# Engineering an antibody Fv against a repressor protein

The target was a repressor protein from the Terrabacteria group.

Target sequence: MAKSSTNVNFKLQSLRKEKNMSYESVAKEVGICKAYYWQIENGNRRLYYDLALKIANVFKLKPDELFYEYYK

Starting Fv, numbered sequentially along each chain: VH: QVQLVQSGAEVKKPGASVKVSCKAFGYTFTSYDIHWVRQAPGQGLEWVGWIYPLDGITNYAQKFQGRVTMTRDTSISTAYMELSRLRSDDTAVYYCARDTPATSGLDIWGQGTMVTVSS VL: DIQMTQSPSSVSASVGDRVTIACRASESIHMNLNWYQQRPGKAPQLLIYAADDLASGVPSRFSGSGSGTDFTLTINSLQPEDFATYYCQQAYGEYLTFGGGTKLEIK

Predicted starting complex, target first:
Amino acid sequence: MAKSSTNVNFKLQSLRKEKNMSYESVAKEVGICKAYYWQIENGNRRLYYDLALKIANVFKLKPDELFYEYYK
Amino acid sequence: QVQLVQSGAEVKKPGASVKVSCKAFGYTFTSYDIHWVRQAPGQGLEWVGWIYPLDGITNYAQKFQGRVTMTRDTSISTAYMELSRLRSDDTAVYYCARDTPATSGLDIWGQGTMVTVSS
Amino acid sequence: DIQMTQSPSSVSASVGDRVTIACRASESIHMNLNWYQQRPGKAPQLLIYAADDLASGVPSRFSGSGSGTDFTLTINSLQPEDFATYYCQQAYGEYLTFGGGTKLEIK
């Protein structure tokens, strides 16, 4: 569980909104709950590589294309 | 079946330390945070902290910083919580619980370990 | 730390009644609110997560609602096994915190 540090991942948010997906629908595709996904999008939870792969795959990206600039 | 099994009850004197164990069964131990939550007799739930077993990173409630140490032994799927400089108001049942991304909540709890601190 | 205020601290009700329990956070926690049920002498059990999603095996008479700072647990048509203590818990902040609990007693 990550520290509470709300720093929105705007690239991820934009990608989700462009596909007209809710937090819940992205979360369902990758096997997590909507609160957990919300925390990832808002920088409130540590992101492990296997989940990064699954999320990036929803948007047909490699993890670095989506997450590198945010977590560097 | 998924379960967490804790060590038995402890009786300690003020100033001593206690180390409670929490053994995981039925899931990949290293994949999920283990939280520790305590409950004094007749009182509510109080979060102590968590450990991520894969890398050993911890996060402790400010109240316990400096007195609590959480560790794990991945070879036996076991988490530990050690509380030092015990005082009578540390008397409580101590629970371990699993946090999962599927719920973002504490979905599996150990049975609890009673720690009694008396002079 | 984010303080969680739970009310009432206790409630007496009869089998078949509808009961609501409130939980208020000291700052917005969005949807990051869980509810637990604790029967006497037992460990807590996850009841509701993400404010309104039922945990596995939880009967549909339980429901959660709310977002931001104000949350409600509702139990429709109480059953004998529902007499327990209920806790809310925020999972948003760096340090997790629980409400003080609500004891639901048979009238």

All structures and binding effects described here were predicted by computation, and none was measured.

## Mutant 1

The first swap was heavy-chain D55A, in CDR-H2, where the aspartate had no stable contact with the target. This mutant was predicted to bind about as well as its parent, the starting design, which was retained. Alanine made no lasting contact either, so the position probably contributed little.

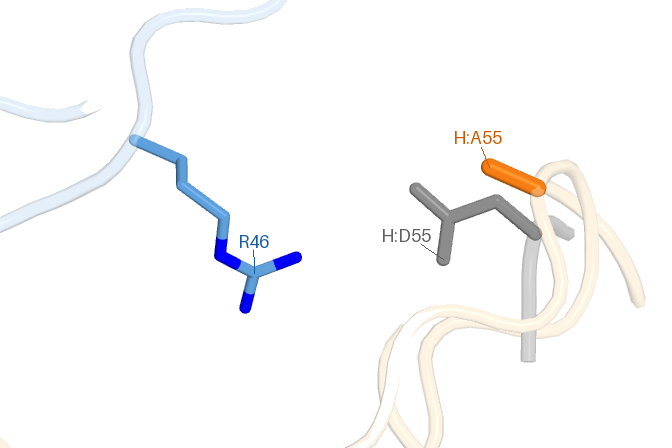
Heavy-chain D55A near target R46, with the old side chain in gray, the new one in orange and the target in blue. Here and below, any dashes link polar atoms that lie close in one sampled model; the description keeps to bonds found in a majority of the models.

## Mutant 2

Light-chain Y92G removed a CDR-L3 tyrosine that lay against target W38 and had a backbone hydrogen bond to target N44. Predicted binding improved, and this mutant became the parent.

Glycine only grazed target N44. Heavy-chain W50 gained contact with target A2, and heavy-chain S104 formed a hydrogen bond to target Q39, while light-chain A91 lost its backbone bond to that residue. Removing the bulky ring may have let neighbouring loops settle more favourably.

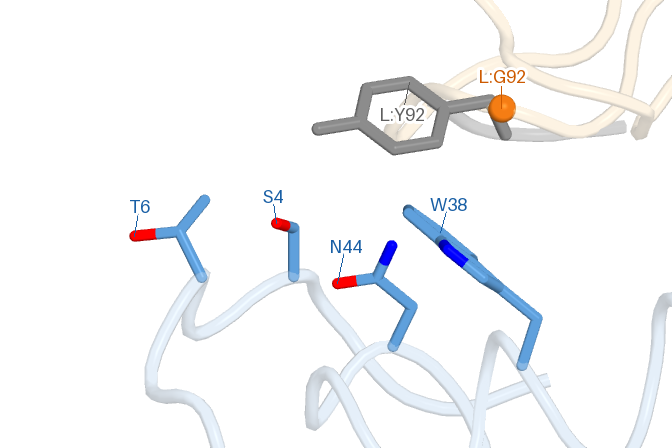
Light-chain Y92G with target S4, T6, W38 and N44.

## Mutant 3

Heavy-chain D99E and S104R were combined with light-chain N32D and D53G. In CDR-H3, D99 had formed a salt bridge with target R45, while S104 had touched target Y36 and hydrogen-bonded to target Q39 and R45. Light-chain N32 had also bonded to target Q39, and light-chain D53 had paired with target K34, close to the like-charged target E24.

Interaction with the target was predicted to be strongly disfavoured, and the parent was kept. No reliable pose emerged. An arginine beside target R45 may have caused crowding and repulsion, although no swap could be singled out.

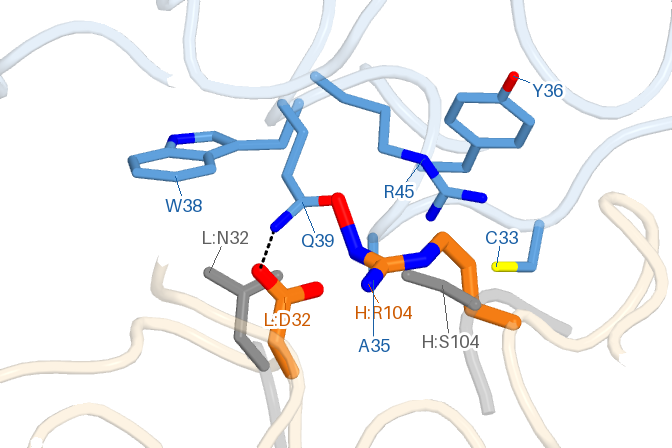
Heavy-chain S104R and light-chain N32D with target Y36, W38, Q39 and R45.

## Mutant 4

This mutant carried heavy-chain D33L and P101I with light-chain M31Y and N32E. Heavy-chain D33 had hydrogen-bonded to the backbone of target M1. Heavy-chain P101 had rested on target I32 and Y36 and bonded backbone to backbone with target C33. In CDR-L1, M31 had contacted target Y23, K34, A35 and W38, and N32 had bonded to target Q39.

With these swaps, the target was expected to be held far more weakly, so they were dropped. The complex could not be modelled with confidence. Larger side chains at several close contacts may have spoiled the fit.

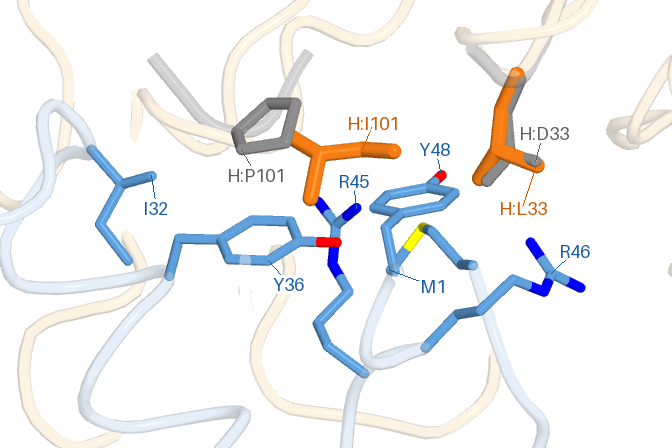
Heavy-chain P101I and D33L, overlaid on the parent's pose, with target M1, I32, Y36, R45, R46 and Y48.

## Mutant 5

Heavy-chain Y32D and D99K accompanied light-chain Y49R and G92E. Heavy-chain D99 had paired with target R45, and light-chain Y49 had lain against target C33. Heavy-chain Y32 and light-chain G92 had only brushed target Y48 and N44, respectively.

The combination was predicted to reduce affinity greatly and was discarded. Its placement on the target was uncertain. Lysine facing target R45 would turn attraction into repulsion, one plausible cause among four changes of charge.

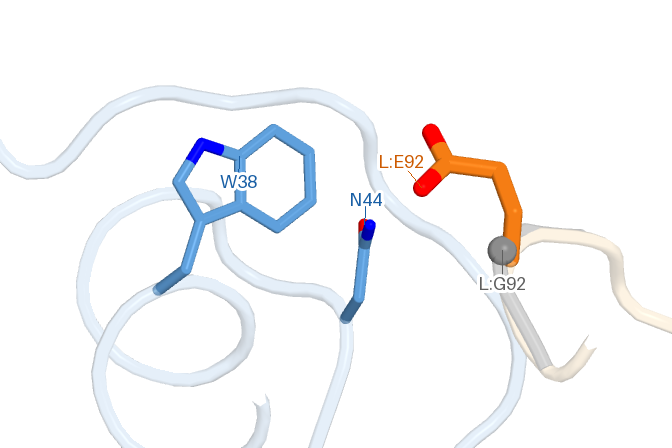
Light-chain G92E, overlaid on the parent's pose, with target W38 and N44.

## Mutant 6

Light-chain N32A replaced the CDR-L1 asparagine that hydrogen-bonded to target Q39. The mutant was predicted to be a stronger binder than the parent and took its place.

Alanine nestled against target W38, and the pose shifted. Light-chain H30 reached target Y23, and light-chain A91 regained its backbone bond to target Q39. Heavy-chain D33 and W50 lost contacts with the target's first residues. The smaller side chain probably allowed a fit worth more than the lost hydrogen bond.

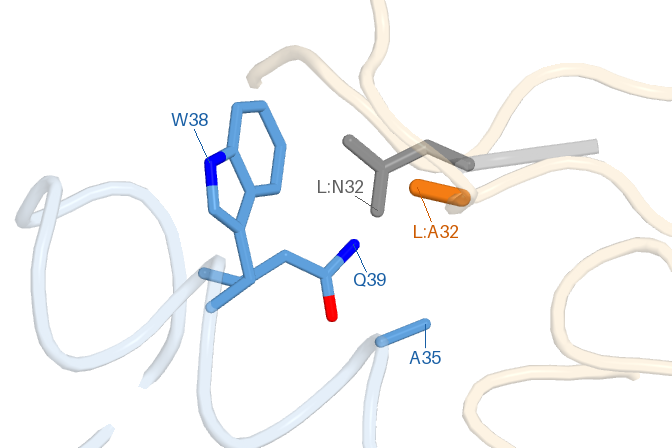
Light-chain N32A with target A35, W38 and Q39.

## Mutant 7

Heavy-chain D99G removed the CDR-H3 carboxylate paired with target R45. Modelled binding was impaired, and the parent stayed.

Glycine made no steady contact. Packing was also lost between heavy-chain P101 and target Y48, and between light-chain A32 and target W38. A new hydrogen bond from light-chain E94 to the backbone of target R46 apparently could not make up for these losses and the missing salt bridge.

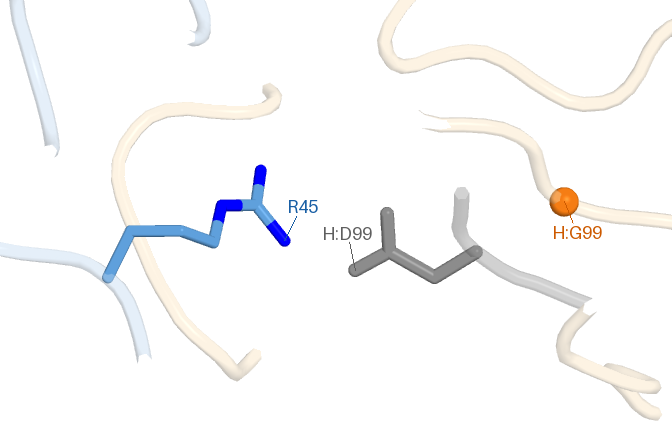
Heavy-chain D99G with target R45.

## Mutant 8

Light-chain E94D shortened a CDR-L3 side chain that had only skimmed target M1. The predicted interaction was essentially unaffected, and the swap was not kept. Aspartate made glancing contacts with target K3, S5 and N44, suggesting that neither acid had an important partner in this pose.

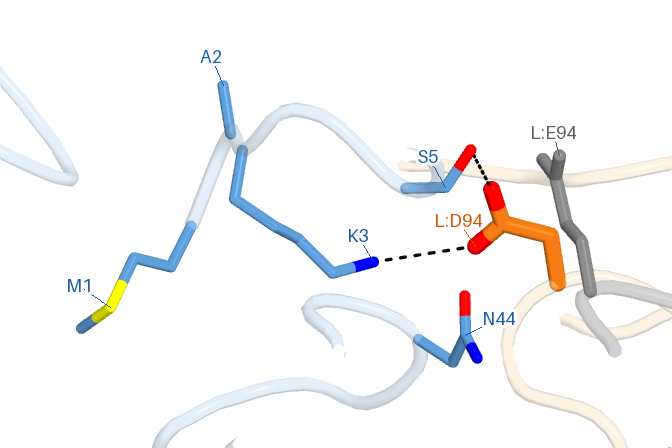
Light-chain E94D with target M1, K3, S5 and N44.

## Mutant 9

Heavy-chain Y52R and P101Y were joined by light-chain A50Q and Y95I. Heavy-chain Y52 had leaned on target R46 and Y48, and heavy-chain P101 on target I32, Y36 and Y48. Light-chain A50 had held target K34 through packing and a backbone hydrogen bond, whereas light-chain Y95 had scarcely reached target M1.

The mutant was expected to hold the target much more weakly and was set aside. No dependable pose was found. Tyrosine may have been too large for the proline's niche, but the other swaps could also have contributed.

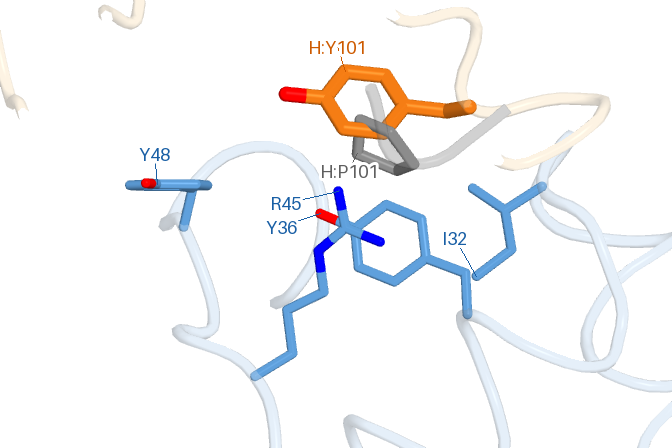
Heavy-chain P101Y with target I32, Y36, R45 and Y48.

## Mutant 10

Heavy-chain S104P replaced the CDR-H3 serine that touched target Y36 and hydrogen-bonded to target Q39 and R45. This swap sharply reduced predicted affinity and was rejected.

The pose was too uncertain to reveal new contacts. Proline lacks an amide hydrogen and restricts backbone angles, so it may have distorted the loop.

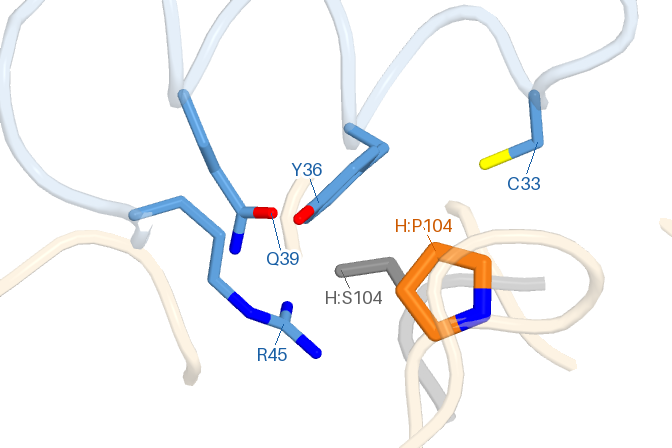
Heavy-chain S104P with target C33, Y36, Q39 and R45.

## Mutant 11

Heavy-chain P101Y was combined with light-chain E27Y, A32I and Y49E. The proline had sat against target I32, Y36 and Y48. In the light chain, E27 had grazed target A2 and S4, A32 had contacted target W38, and Y49 had met target C33.

This mutant was predicted to be a far weaker binder than the parent, which remained. No convincing complex emerged. Crowding at heavy-chain 101 or light-chain 32 was plausible, as was the loss of the light-chain Y49 ring.

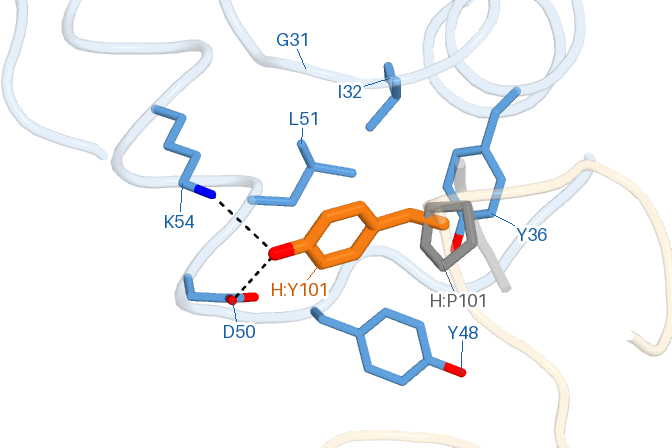
Heavy-chain P101Y with target G31, I32, Y36 and Y48.

## Mutant 12

Heavy-chain Y52Q came with light-chain A91W, G92L and Y95S. Heavy-chain Y52 had contacted target R46 and Y48. In CDR-L3, A91 and G92 had made backbone hydrogen bonds to target Q39 and N44, respectively, and Y95 had brushed target M1. Predicted binding was impaired, and the parent was retained.

The glutamine hydrogen-bonded to target Y48, and the serine had no stable partner. The tryptophan spread across target C33, A35, Y36, Q39 and R45, while the leucine met target Q39 and N44. However, the pose shifted, breaking the salt bridges from heavy-chain D33 and D99 to target R46 and R45. Although light-chain E94 picked up target R46, the added bulk probably displaced more useful contacts than it created.

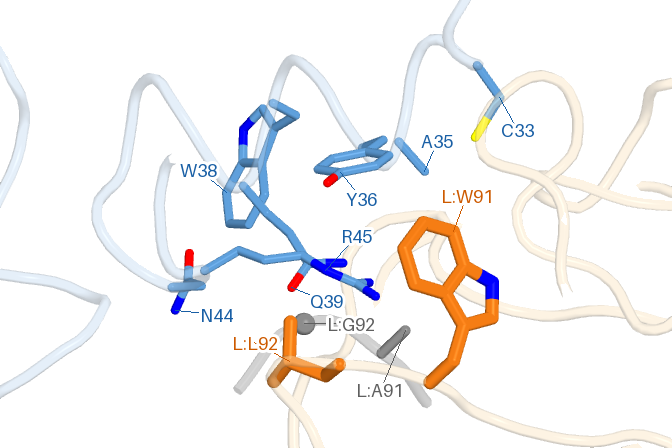
Light-chain A91W and G92L with target C33, A35, Y36, Q39, N44 and R45.

## Mutant 13

Light-chain Y49V changed the framework tyrosine lying against target C33. Interaction was computed to be strongly disfavoured, and the tyrosine was kept.

Valine hardly reached the cysteine, and light-chain A50 lost its backbone bond to target K34. Heavy-chain S104 gained contact with target C33, as did light-chain M31 with target A35 and W38. The ring may have braced CDR-L2 against the target, although the contacts only partly explained so large a loss.

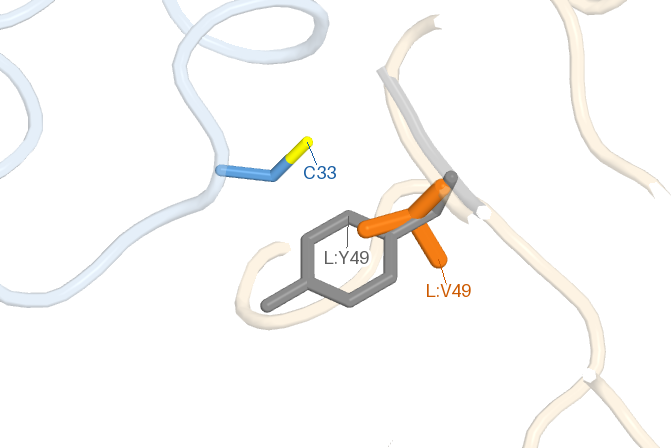
Light-chain Y49V with target C33.

## Mutant 14

Heavy-chain S104A removed the hydroxyl from the serine that contacted target Y36, Q39 and R45. The target was expected to be held about equally tightly, and the parent was unchanged.

Alanine still touched target Y36 and made a backbone hydrogen bond to target R45. The hydroxyl therefore seemed dispensable, suggesting that proline's effect in mutant 10 arose from its ring and backbone constraints.

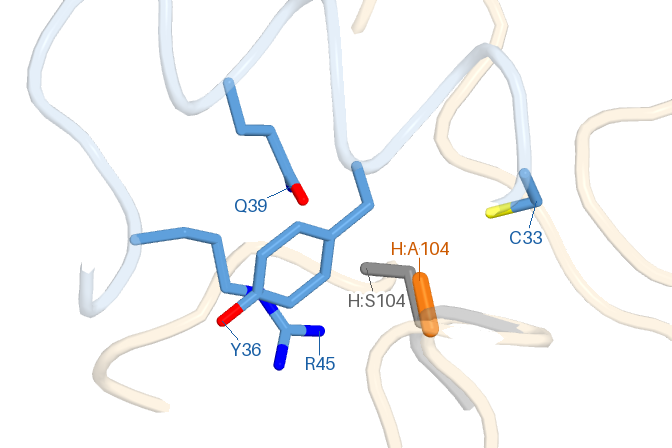
Heavy-chain S104A with target C33, Y36, Q39 and R45.

## Mutant 15

Heavy-chain D99E and S104A were combined with light-chain H30Y and A32S. Heavy-chain D99 had paired with target R45, and heavy-chain S104 had contacted target Y36, Q39 and R45. Both light-chain residues had touched target W38, with H30 also reaching target Y23. Together the swaps enhanced predicted affinity, and this mutant became the parent.

Glutamate kept the salt bridge, alanine stayed against target Y36, and tyrosine met target Y23 and W38. Serine hydrogen-bonded to target Q39. Heavy-chain D33 gained a bond to target Y48, while heavy-chain Y52 and P101 lost packing with target R46 and Y48, respectively. A broader aromatic ring and a compact hydrogen-bonding side chain may have helped, but only S104A had been tested alone, with little effect.

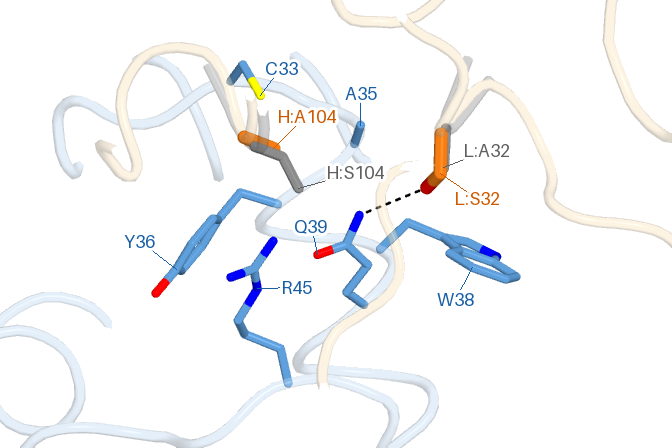
Heavy-chain S104A and light-chain A32S with target Y36, W38, Q39 and R45.

## Mutant 16

Heavy-chain W50P accompanied light-chain Y30R, D53L and G93Y. Heavy-chain W50 had lain against target R46, to which light-chain G93 made a backbone hydrogen bond. Light-chain Y30 had contacted target Y23 and W38, and light-chain D53 had paired with target K34.

The mutant was predicted to be a much weaker binder and was not adopted. It gave no trustworthy pose. Removing two aromatic side chains and a salt bridge together was probably too costly, though the individual effects were unresolved.

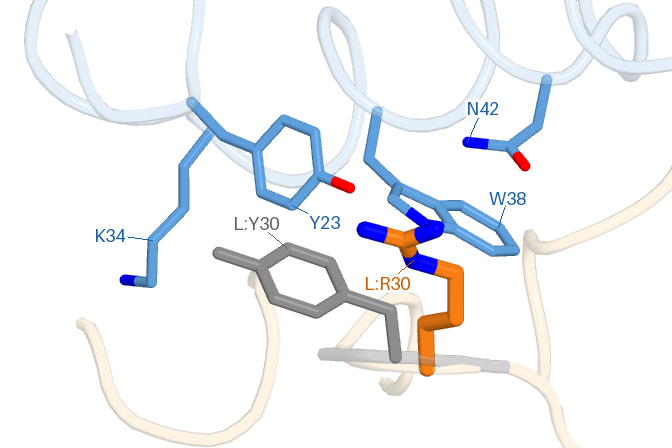
Light-chain Y30R, overlaid on the parent's pose, with target Y23, K34, W38 and N42.

## The final design

Mutant 15 was the best overall and was predicted to bind far better than the starting Fv. It carried heavy-chain D99E and S104A with light-chain H30Y, N32S and Y92G.

Final sequence: VH: QVQLVQSGAEVKKPGASVKVSCKAFGYTFTSYDIHWVRQAPGQGLEWVGWIYPLDGITNYAQKFQGRVTMTRDTSISTAYMELSRLRSDDTAVYYCARETPATAGLDIWGQGTMVTVSS VL: DIQMTQSPSSVSASVGDRVTIACRASESIYMSLNWYQQRPGKAPQLLIYAADDLASGVPSRFSGSGSGTDFTLTINSLQPEDFATYYCQQAGGEYLTFGGGTKLEIK

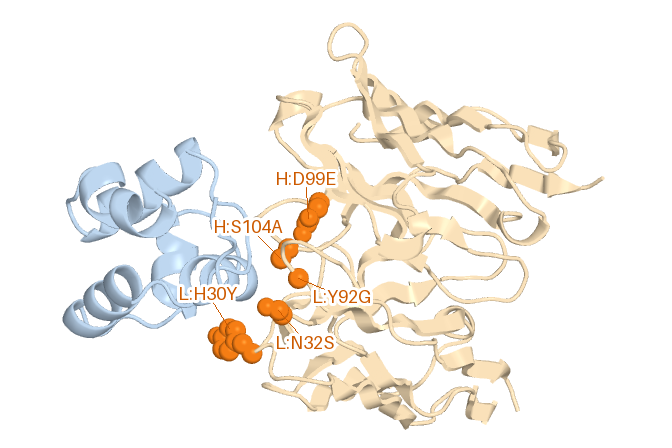
The final complex, with the target in pale blue, the binder in pale orange and side chains that differ from the start as orange spheres.

## What the target wanted from a binder

The predictions favoured acids opposite the target's basic residues: heavy-chain 99 against target R45, heavy-chain D33 against target R46, and light-chain D52 and D53 against target K34. Only heavy-chain 99 was probed alone, and either aspartate or glutamate could form its salt bridge.

They also favoured aromatic packing, most clearly light-chain Y49 on target C33. In the final model, light-chain Y30 met target Y23 and W38, while heavy-chain W50 and Y52 met target R46 and Y48. Heavy-chain P101 fitted against target I32 and Y36, and every combination that replaced it fared much worse.

Small residues were preferred around target Y36, W38 and Q39: alanine or serine at light-chain 32 and heavy-chain 104, and glycine at light-chain 92. The predictions argued against proline at heavy-chain 104, valine at light-chain 49 and removing the acid at heavy-chain 99. Less directly, the combined swaps warned against adding bulk or charge where those small residues sat.